Target, a helix-turn-helix transcriptional regulator from Lactococcus (possibly a single domain of it): MLETHKSRKVNTTYSGMWNKIEKIMQEKNISTYRLSKMTGISKQYFSQMKLKQTENPSFETVCKIADALDVDINVFREK

Starting antibody Fv: VH: EVQLVQSGAEVKKPGESLKISCQAFGYTSTIYFDEWIRQMPGQGLEWIGLIALDDNYENYNENFKGQATLSADKSSSTAYLQWSSLKASDTAMYFCARSDVSRGYRHALDYWGQGTMVTVSS VL: DVVMTQTPLSLPVTPGEPASISCTSGQSLLLSSGNTYLHWYLQKPGQSPKLLIYKVSNRASGVPDRFSGSGSGTDFTLKISRVEAEDVGVYFCSQRVGSRLTFGQGTKLEIK

Here is the predicted structure of the unmutated complex.
Amino acid sequence: MLETHKSRKVNTTYSGMWNKIEKIMQEKNISTYRLSKMTGISKQYFSQMKLKQTENPSFETVCKIADALDVDINVFREK
Amino acid sequence: EVQLVQSGAEVKKPGESLKISCQAFGYTSTIYFDEWIRQMPGQGLEWIGLIALDDNYENYNENFKGQATLSADKSSSTAYLQWSSLKASDTAMYFCARSDVSRGYRHALDYWGQGTMVTVSS
Amino acid sequence: DVVMTQTPLSLPVTPGEPASISCTSGQSLLLSSGNTYLHWYLQKPGQSPKLLIYKVSNRASGVPDRFSGSGSGTDFTLKISRVEAEDVGVYFCSQRVGSRLTFGQGTKLEIK
């Protein structure tokens, strides 16, 4: 097993972010496909975020997601 | 280049239903939302709701839930507004409008149809 | 739910003179992203509305530079540096906080 890819991508900071995004999507009945169309962000990017392969999404990306889901960006902050 | 063409004017009696259409022509690969706005005679603009043409995601102004129903036919790039049990106070010009999703979900309404005048009278 | 209030509701203007229209929202339109989805539309007599200014200050394609938008938070302004006869019509501000779209009451600009 390649230790480097698992240890580098398992960051507790980002596990909370996707879980929060997914919960809001479920509450608002928004699919990953729909979120991709609303934000202009690829479905592949969301797949990587779910698998915790994206360590530091850009502020612009977080803003696009927050605007599409109609939430304050601070919902996605750790703590 | 993008043009929205609405169905023709309608004269209705109270209690009748309405179904009007809005078809897009031109390049529309990034135009997925159809929004409906009405304007009563001499009045301002009221947002009715929106529908996504690709997956039929809907969002309504609460004031029109139960009266307005939006639907879409993706293959023809056509959206429909249905209105149940019309009242004389529903006499208005009904516009469809669409935004280009490549500019973000909340961007302005880039394209407007010509309007469909609906008159409801005895 | 967000109420948009325009002043004045009627604006008679002498050609060549400046004009200013105010739009005030019942809550801040500044999103945590820094975006403000405040737009202006012009509905000329007998026509559909057309996009004039988007996101506070950006002119739509083909809009003359005598039109400008400004403001932040709850207070926004559309200015016309020199009114021309073709500018006659009803000006609407609009907002989208959340998925809902609301409009101001409209400002009817007339040549006097």

The site lay mainly on two helix-rich stretches of the target, K28 to G40 and C63 to I73. Binder residues are marked HC (heavy chain) or LC (light chain) and numbered sequentially along each chain, not by an antibody scheme. All structures and binding effects were predicted by computation, and none was measured.

At the start, HC D54 and D55 formed salt bridges with target R34, while HC Y32 and Y105 rested against target K37 and M38, respectively. HC R106, LC S33 and LC N35 hydrogen-bonded to target D67, LC S32 to target I73, and LC G98 to target D70. Each design was compared with its parent, the best sequence up to that point.

Design 1, LC S33N, was expected to be a weaker binder. In CDR-L1, the serine had lain against target C63 and hydrogen-bonded to D67. With asparagine, the complex could not be modelled reliably, perhaps because the larger amide lacked room.

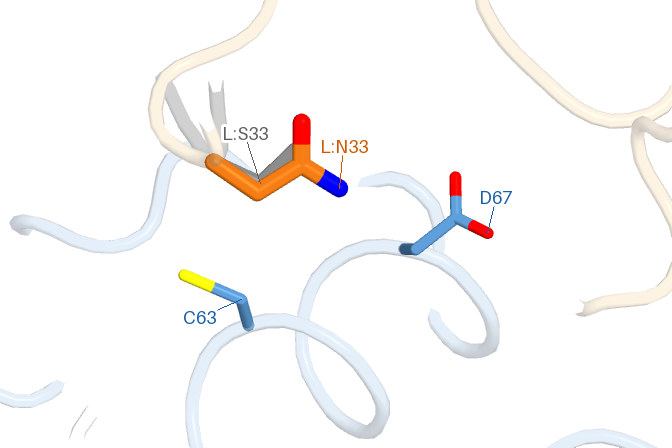
LC S33N near target C63 and D67, with the old side chain in gray, the new one in orange and target residues in blue. Each close-up shows one of several predicted models, with close polar atoms joined by dashes; only those that persist from model to model count as bonds in the text.

Design 2 carried LC L31Y and was about as likely to bind as the parent, by the model. The CDR-L1 leucine had only grazed target D67, whereas tyrosine leaned on it and hydrogen-bonded to D70. These contacts brought no net benefit, and the edit was not kept.

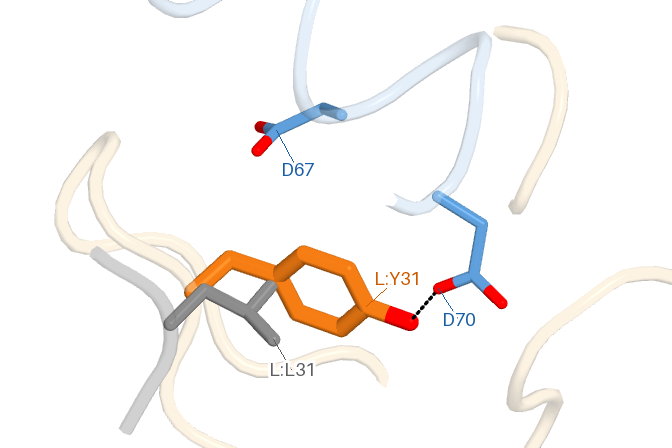
LC L31Y with target D67 and D70.

Combining HC Y32P and LC Y37L in design 3 gave a weaker predicted binder. The CDR-H1 tyrosine had covered target K37, and the CDR-L1 tyrosine had brushed D67. No dependable binding geometry emerged. Either a proline-distorted loop or the loss of a ring could have been responsible.

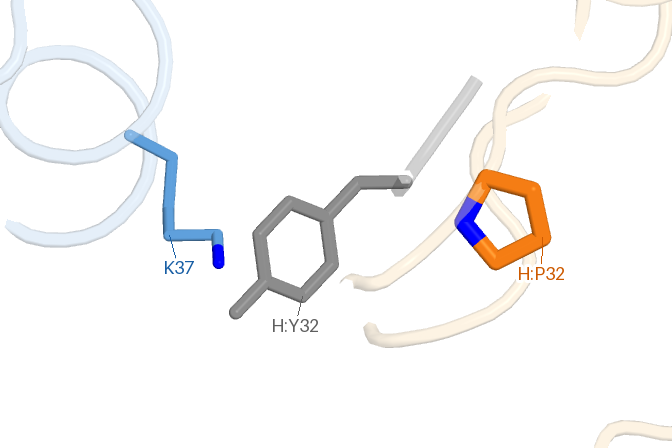
HC Y32P beside target K37.

Design 4, with HC L53P and LC R100P, was less likely to bind, by the model. Neither original residue, in CDR-H2 and CDR-L3 respectively, had touched the target consistently, yet the binder's placement became uncertain. Proline restricts the backbone, so either edit may have displaced neighbours such as HC D54 or LC G98.

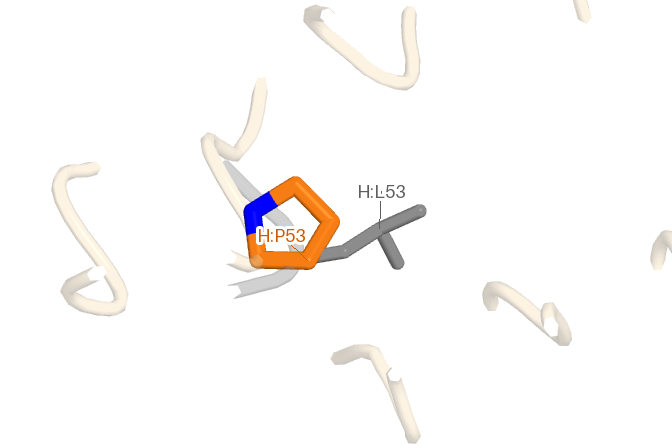
HC L53P laid onto the parent's pose, with no target residue close enough to draw.

HC Y57A made design 5 a weaker expected binder. This CDR-H2 tyrosine had skimmed target K28, N29, I30 and R34, and alanine left no well-defined complex. The ring may have provided broad, shallow cover or supported its own loop.

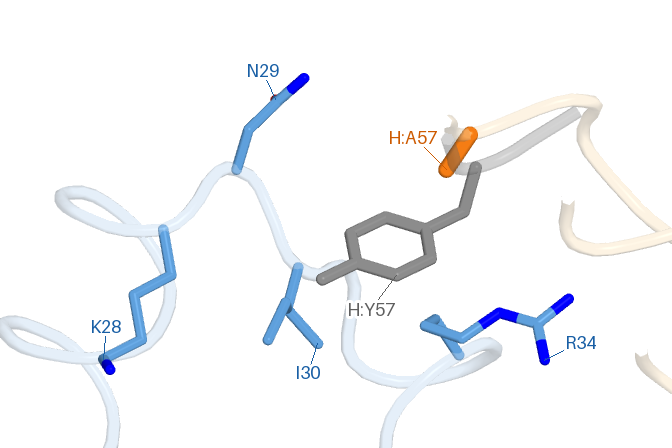
HC Y57A laid onto the parent's pose, near target K28, N29, I30 and R34.

In design 6, HC Y32N left expected binding essentially unchanged and was not retained. Asparagine made only slight contact with target K37, while LC Y37 settled against D67. The HC Y32 ring thus appeared dispensable, and its loss alone was unlikely to explain design 3.

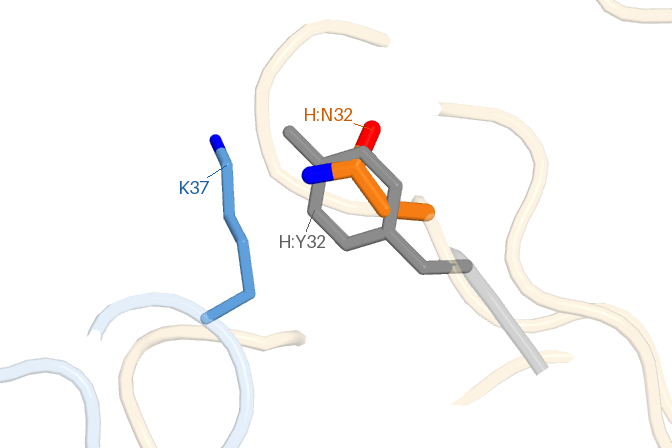
HC Y32N beside target K37.

Design 7, LC V97H, was neither more nor less likely to bind, by the model. Valine and histidine at this CDR-L3 position both grazed target D70. HC R106 lost its hydrogen bond to the target D67 backbone without evident net cost. The parent stayed.

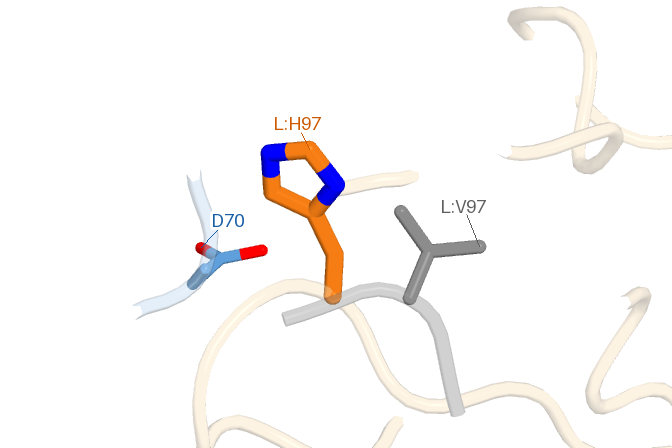
LC V97H beside target D70.

Design 8 paired LC S33A with LC L101M and was expected to be a much stronger binder. Alanine remained against target C63 and, lacking a hydroxyl, bonded to D67 through its backbone. LC S32 gained the same kinds of contact, HC Y57 reached target M38, and LC G98 lost its bond to D70. Neither residue at LC 101, in CDR-L3, contacted the target steadily. A smaller side chain at LC 33 may have let the loop sit closer, consistent with design 1, although the edits were not tested separately. Both were carried forward.

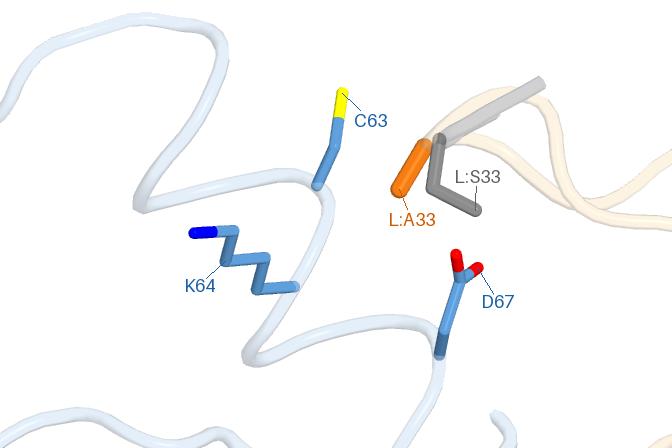
LC S33A with target C63, K64 and D67, the old binder laid onto the new pose.

With HC D54S and LC L31F, design 9 was far less likely to bind, by the model. The aspartate had formed a salt bridge with target R34 and a hydrogen bond with Y33, and the leucine now lay against D67 in the parent. The variant could not be placed reliably. Serine cannot pair charges with arginine, but either edit might have caused the decline.

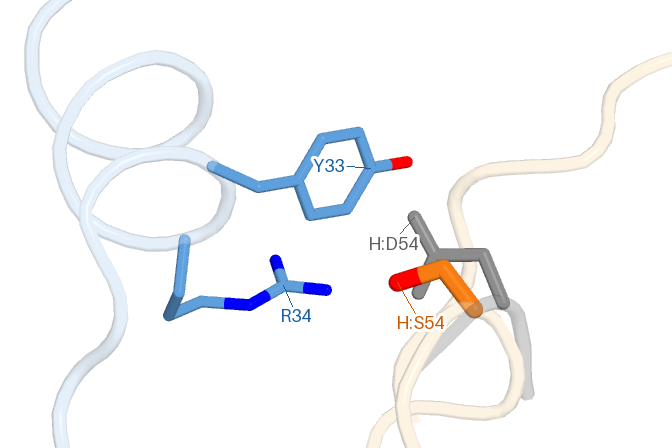
HC D54S laid onto the parent's pose, with target Y33 and R34.

Design 10 combined LC L31F with LC S99I, and a much weaker binder was expected. Again the complex was poorly defined. The CDR-L3 serine had made no lasting target contact, so suspicion fell on the replacement of the leucine next to target D67, an edit shared with design 9.

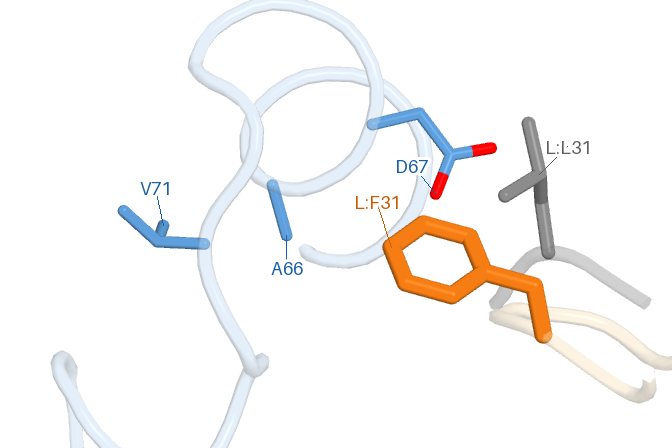
LC L31F with target A66, D67 and V71.

LC L31I alone left design 11 far less likely to bind, by the model, and no convincing arrangement was found. Isoleucine matches leucine in size but branches nearer the backbone, so shape seemed to matter beside target D67. Tyrosine had been tolerated in design 2, suggesting that the position became more demanding once leucine sat closer to the target.

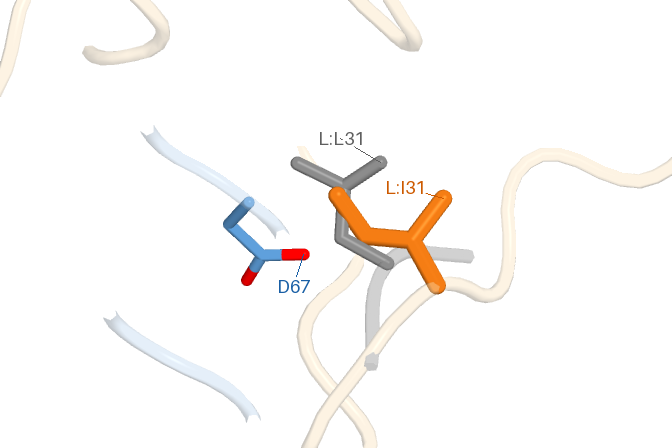
LC L31I beside target D67.

Design 12, LC S32Y, was expected to be a stronger binder. Serine had touched target C63 and hydrogen-bonded to D67. Tyrosine kept the bond from its backbone to D67, spread across C63, A66, D67 and I73, and hydrogen-bonded to the I73 backbone. Its ring probably suited this partly nonpolar patch, with the hydroxyl providing an anchor. This became the parent.

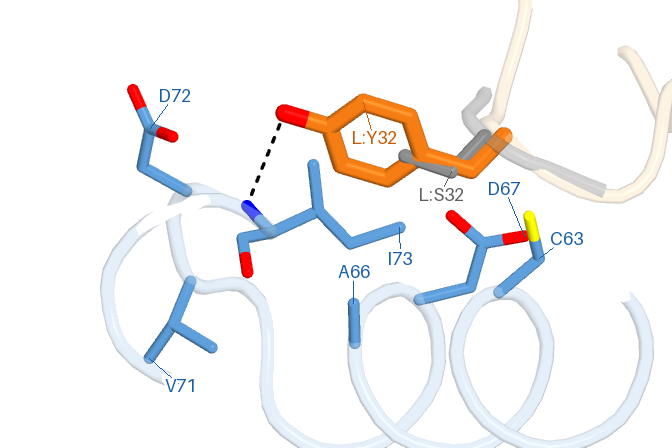
LC S32Y with target C63, A66, D67, V71, D72 and I73.

For design 13, HC Y57F together with LC Y32S gave a much weaker expected binder. Serine gave up the contacts with target A66 and I73. Phenylalanine lay against target I30 and R34 just as tyrosine had, so the contacts did not explain any further cost from HC Y57F.

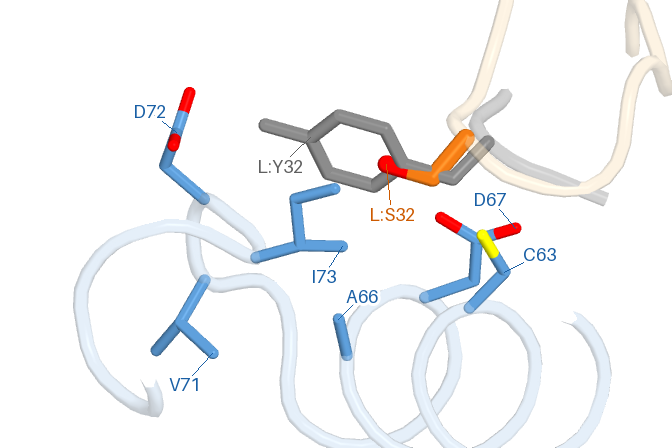
LC Y32S with target C63, A66, D67, V71, D72 and I73.

Design 14 introduced HC R103F and HC Y105E in CDR-H3 and was more likely to bind, by the model. The arginine had had no stable target partner, whereas phenylalanine nestled against target T39, G40 and K64 and formed a backbone-to-backbone hydrogen bond with K37. Glutamate lost the tyrosine's contact with target M38. The new ring contacts, or a less positive loop near these lysines, could have helped, but neither edit was isolated. Both entered the parent.

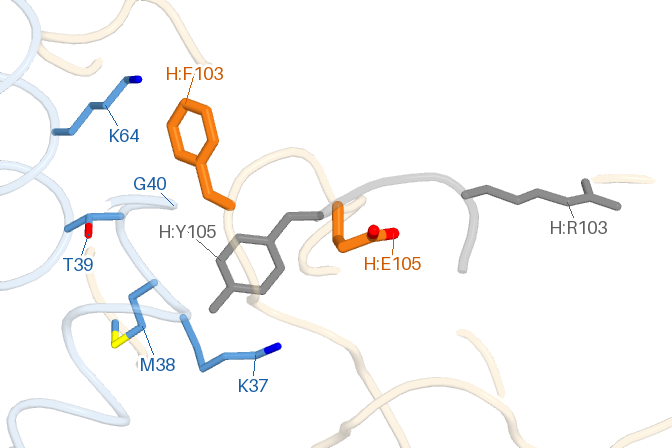
HC R103F and HC Y105E with target K37, M38, T39, G40 and K64, the old binder laid onto the new pose.

Design 15, LC Y32S on its own, was expected to bind more weakly. Serine retained target C63 and the bond from its backbone to D67, but no longer reached A66 or I73. The decline was smaller than in design 13, hinting that HC Y57F had contributed there, although the parents differed.

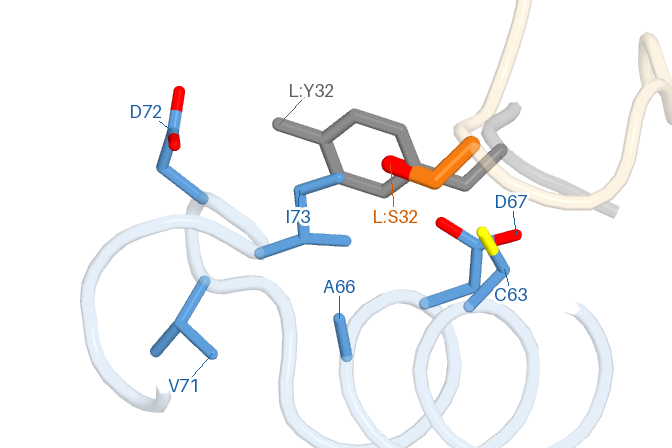
LC Y32S near target C63, A66, D67 and I73.

HC S102G and LC Y32F made design 16 less likely to bind, by the model. In CDR-H3, glycine brushed target K37 as serine had. Phenylalanine stayed against target C63 and I73 and reached D72, but lost its close fit with A66 and D67 and the hydrogen bond to I73. HC F33 also left target R34. The missing tyrosine hydroxyl was a plausible cause, as was added flexibility from glycine.

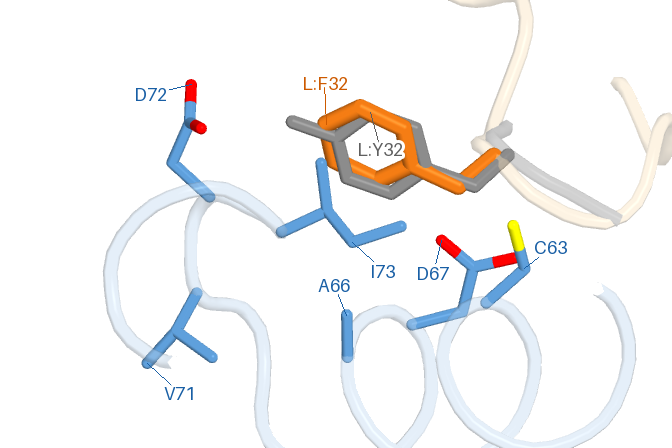
LC Y32F with target C63, A66, D67, V71, D72 and I73.

Design 14 was the best overall, with a confidently modelled interface, and was expected to be a much stronger binder than the starting Fv. It carried HC R103F and Y105E, and LC S32Y, S33A and L101M.

Final sequence: VH: EVQLVQSGAEVKKPGESLKISCQAFGYTSTIYFDEWIRQMPGQGLEWIGLIALDDNYENYNENFKGQATLSADKSSSTAYLQWSSLKASDTAMYFCARSDVSFGERHALDYWGQGTMVTVSS VL: DVVMTQTPLSLPVTPGEPASISCTSGQSLLLYAGNTYLHWYLQKPGQSPKLLIYKVSNRASGVPDRFSGSGSGTDFTLKISRVEAEDVGVYFCSQRVGSRMTFGQGTKLEIK

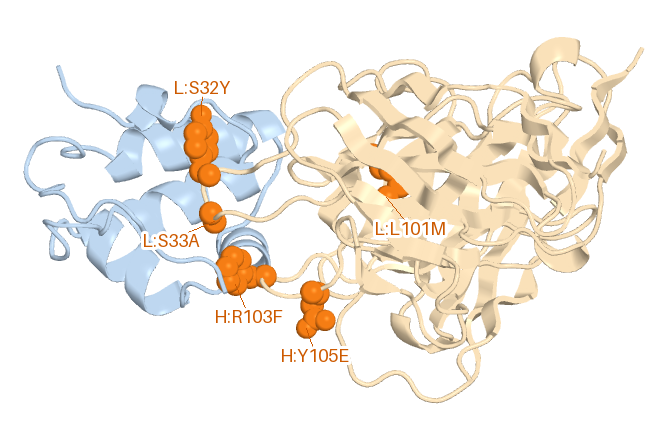
The final complex, with the target in pale blue, the binder in pale orange and side chains that differ from the start as orange spheres.

The predictions favored a closely fitted CDR-L1 over target C63, A66, D67 and I73. This meant leucine at LC 31, tyrosine at LC 32 for both cover and hydrogen bonding, and a small residue at LC 33, with backbone groups engaging target D67. Around target I30, Y33 and R34, the best design kept acidic side chains at HC 54 and 55 and aromatic rings at HC 33 and 57. Phenylalanine at HC 103, introduced with glutamate at HC 105, covered target T39, G40 and K64. The model disfavored asparagine at LC 33, isoleucine at LC 31, serine in place of LC Y32 and alanine at HC 57. Loop prolines, HC D54S and LC L31F also warranted caution, though they appeared only in paired edits.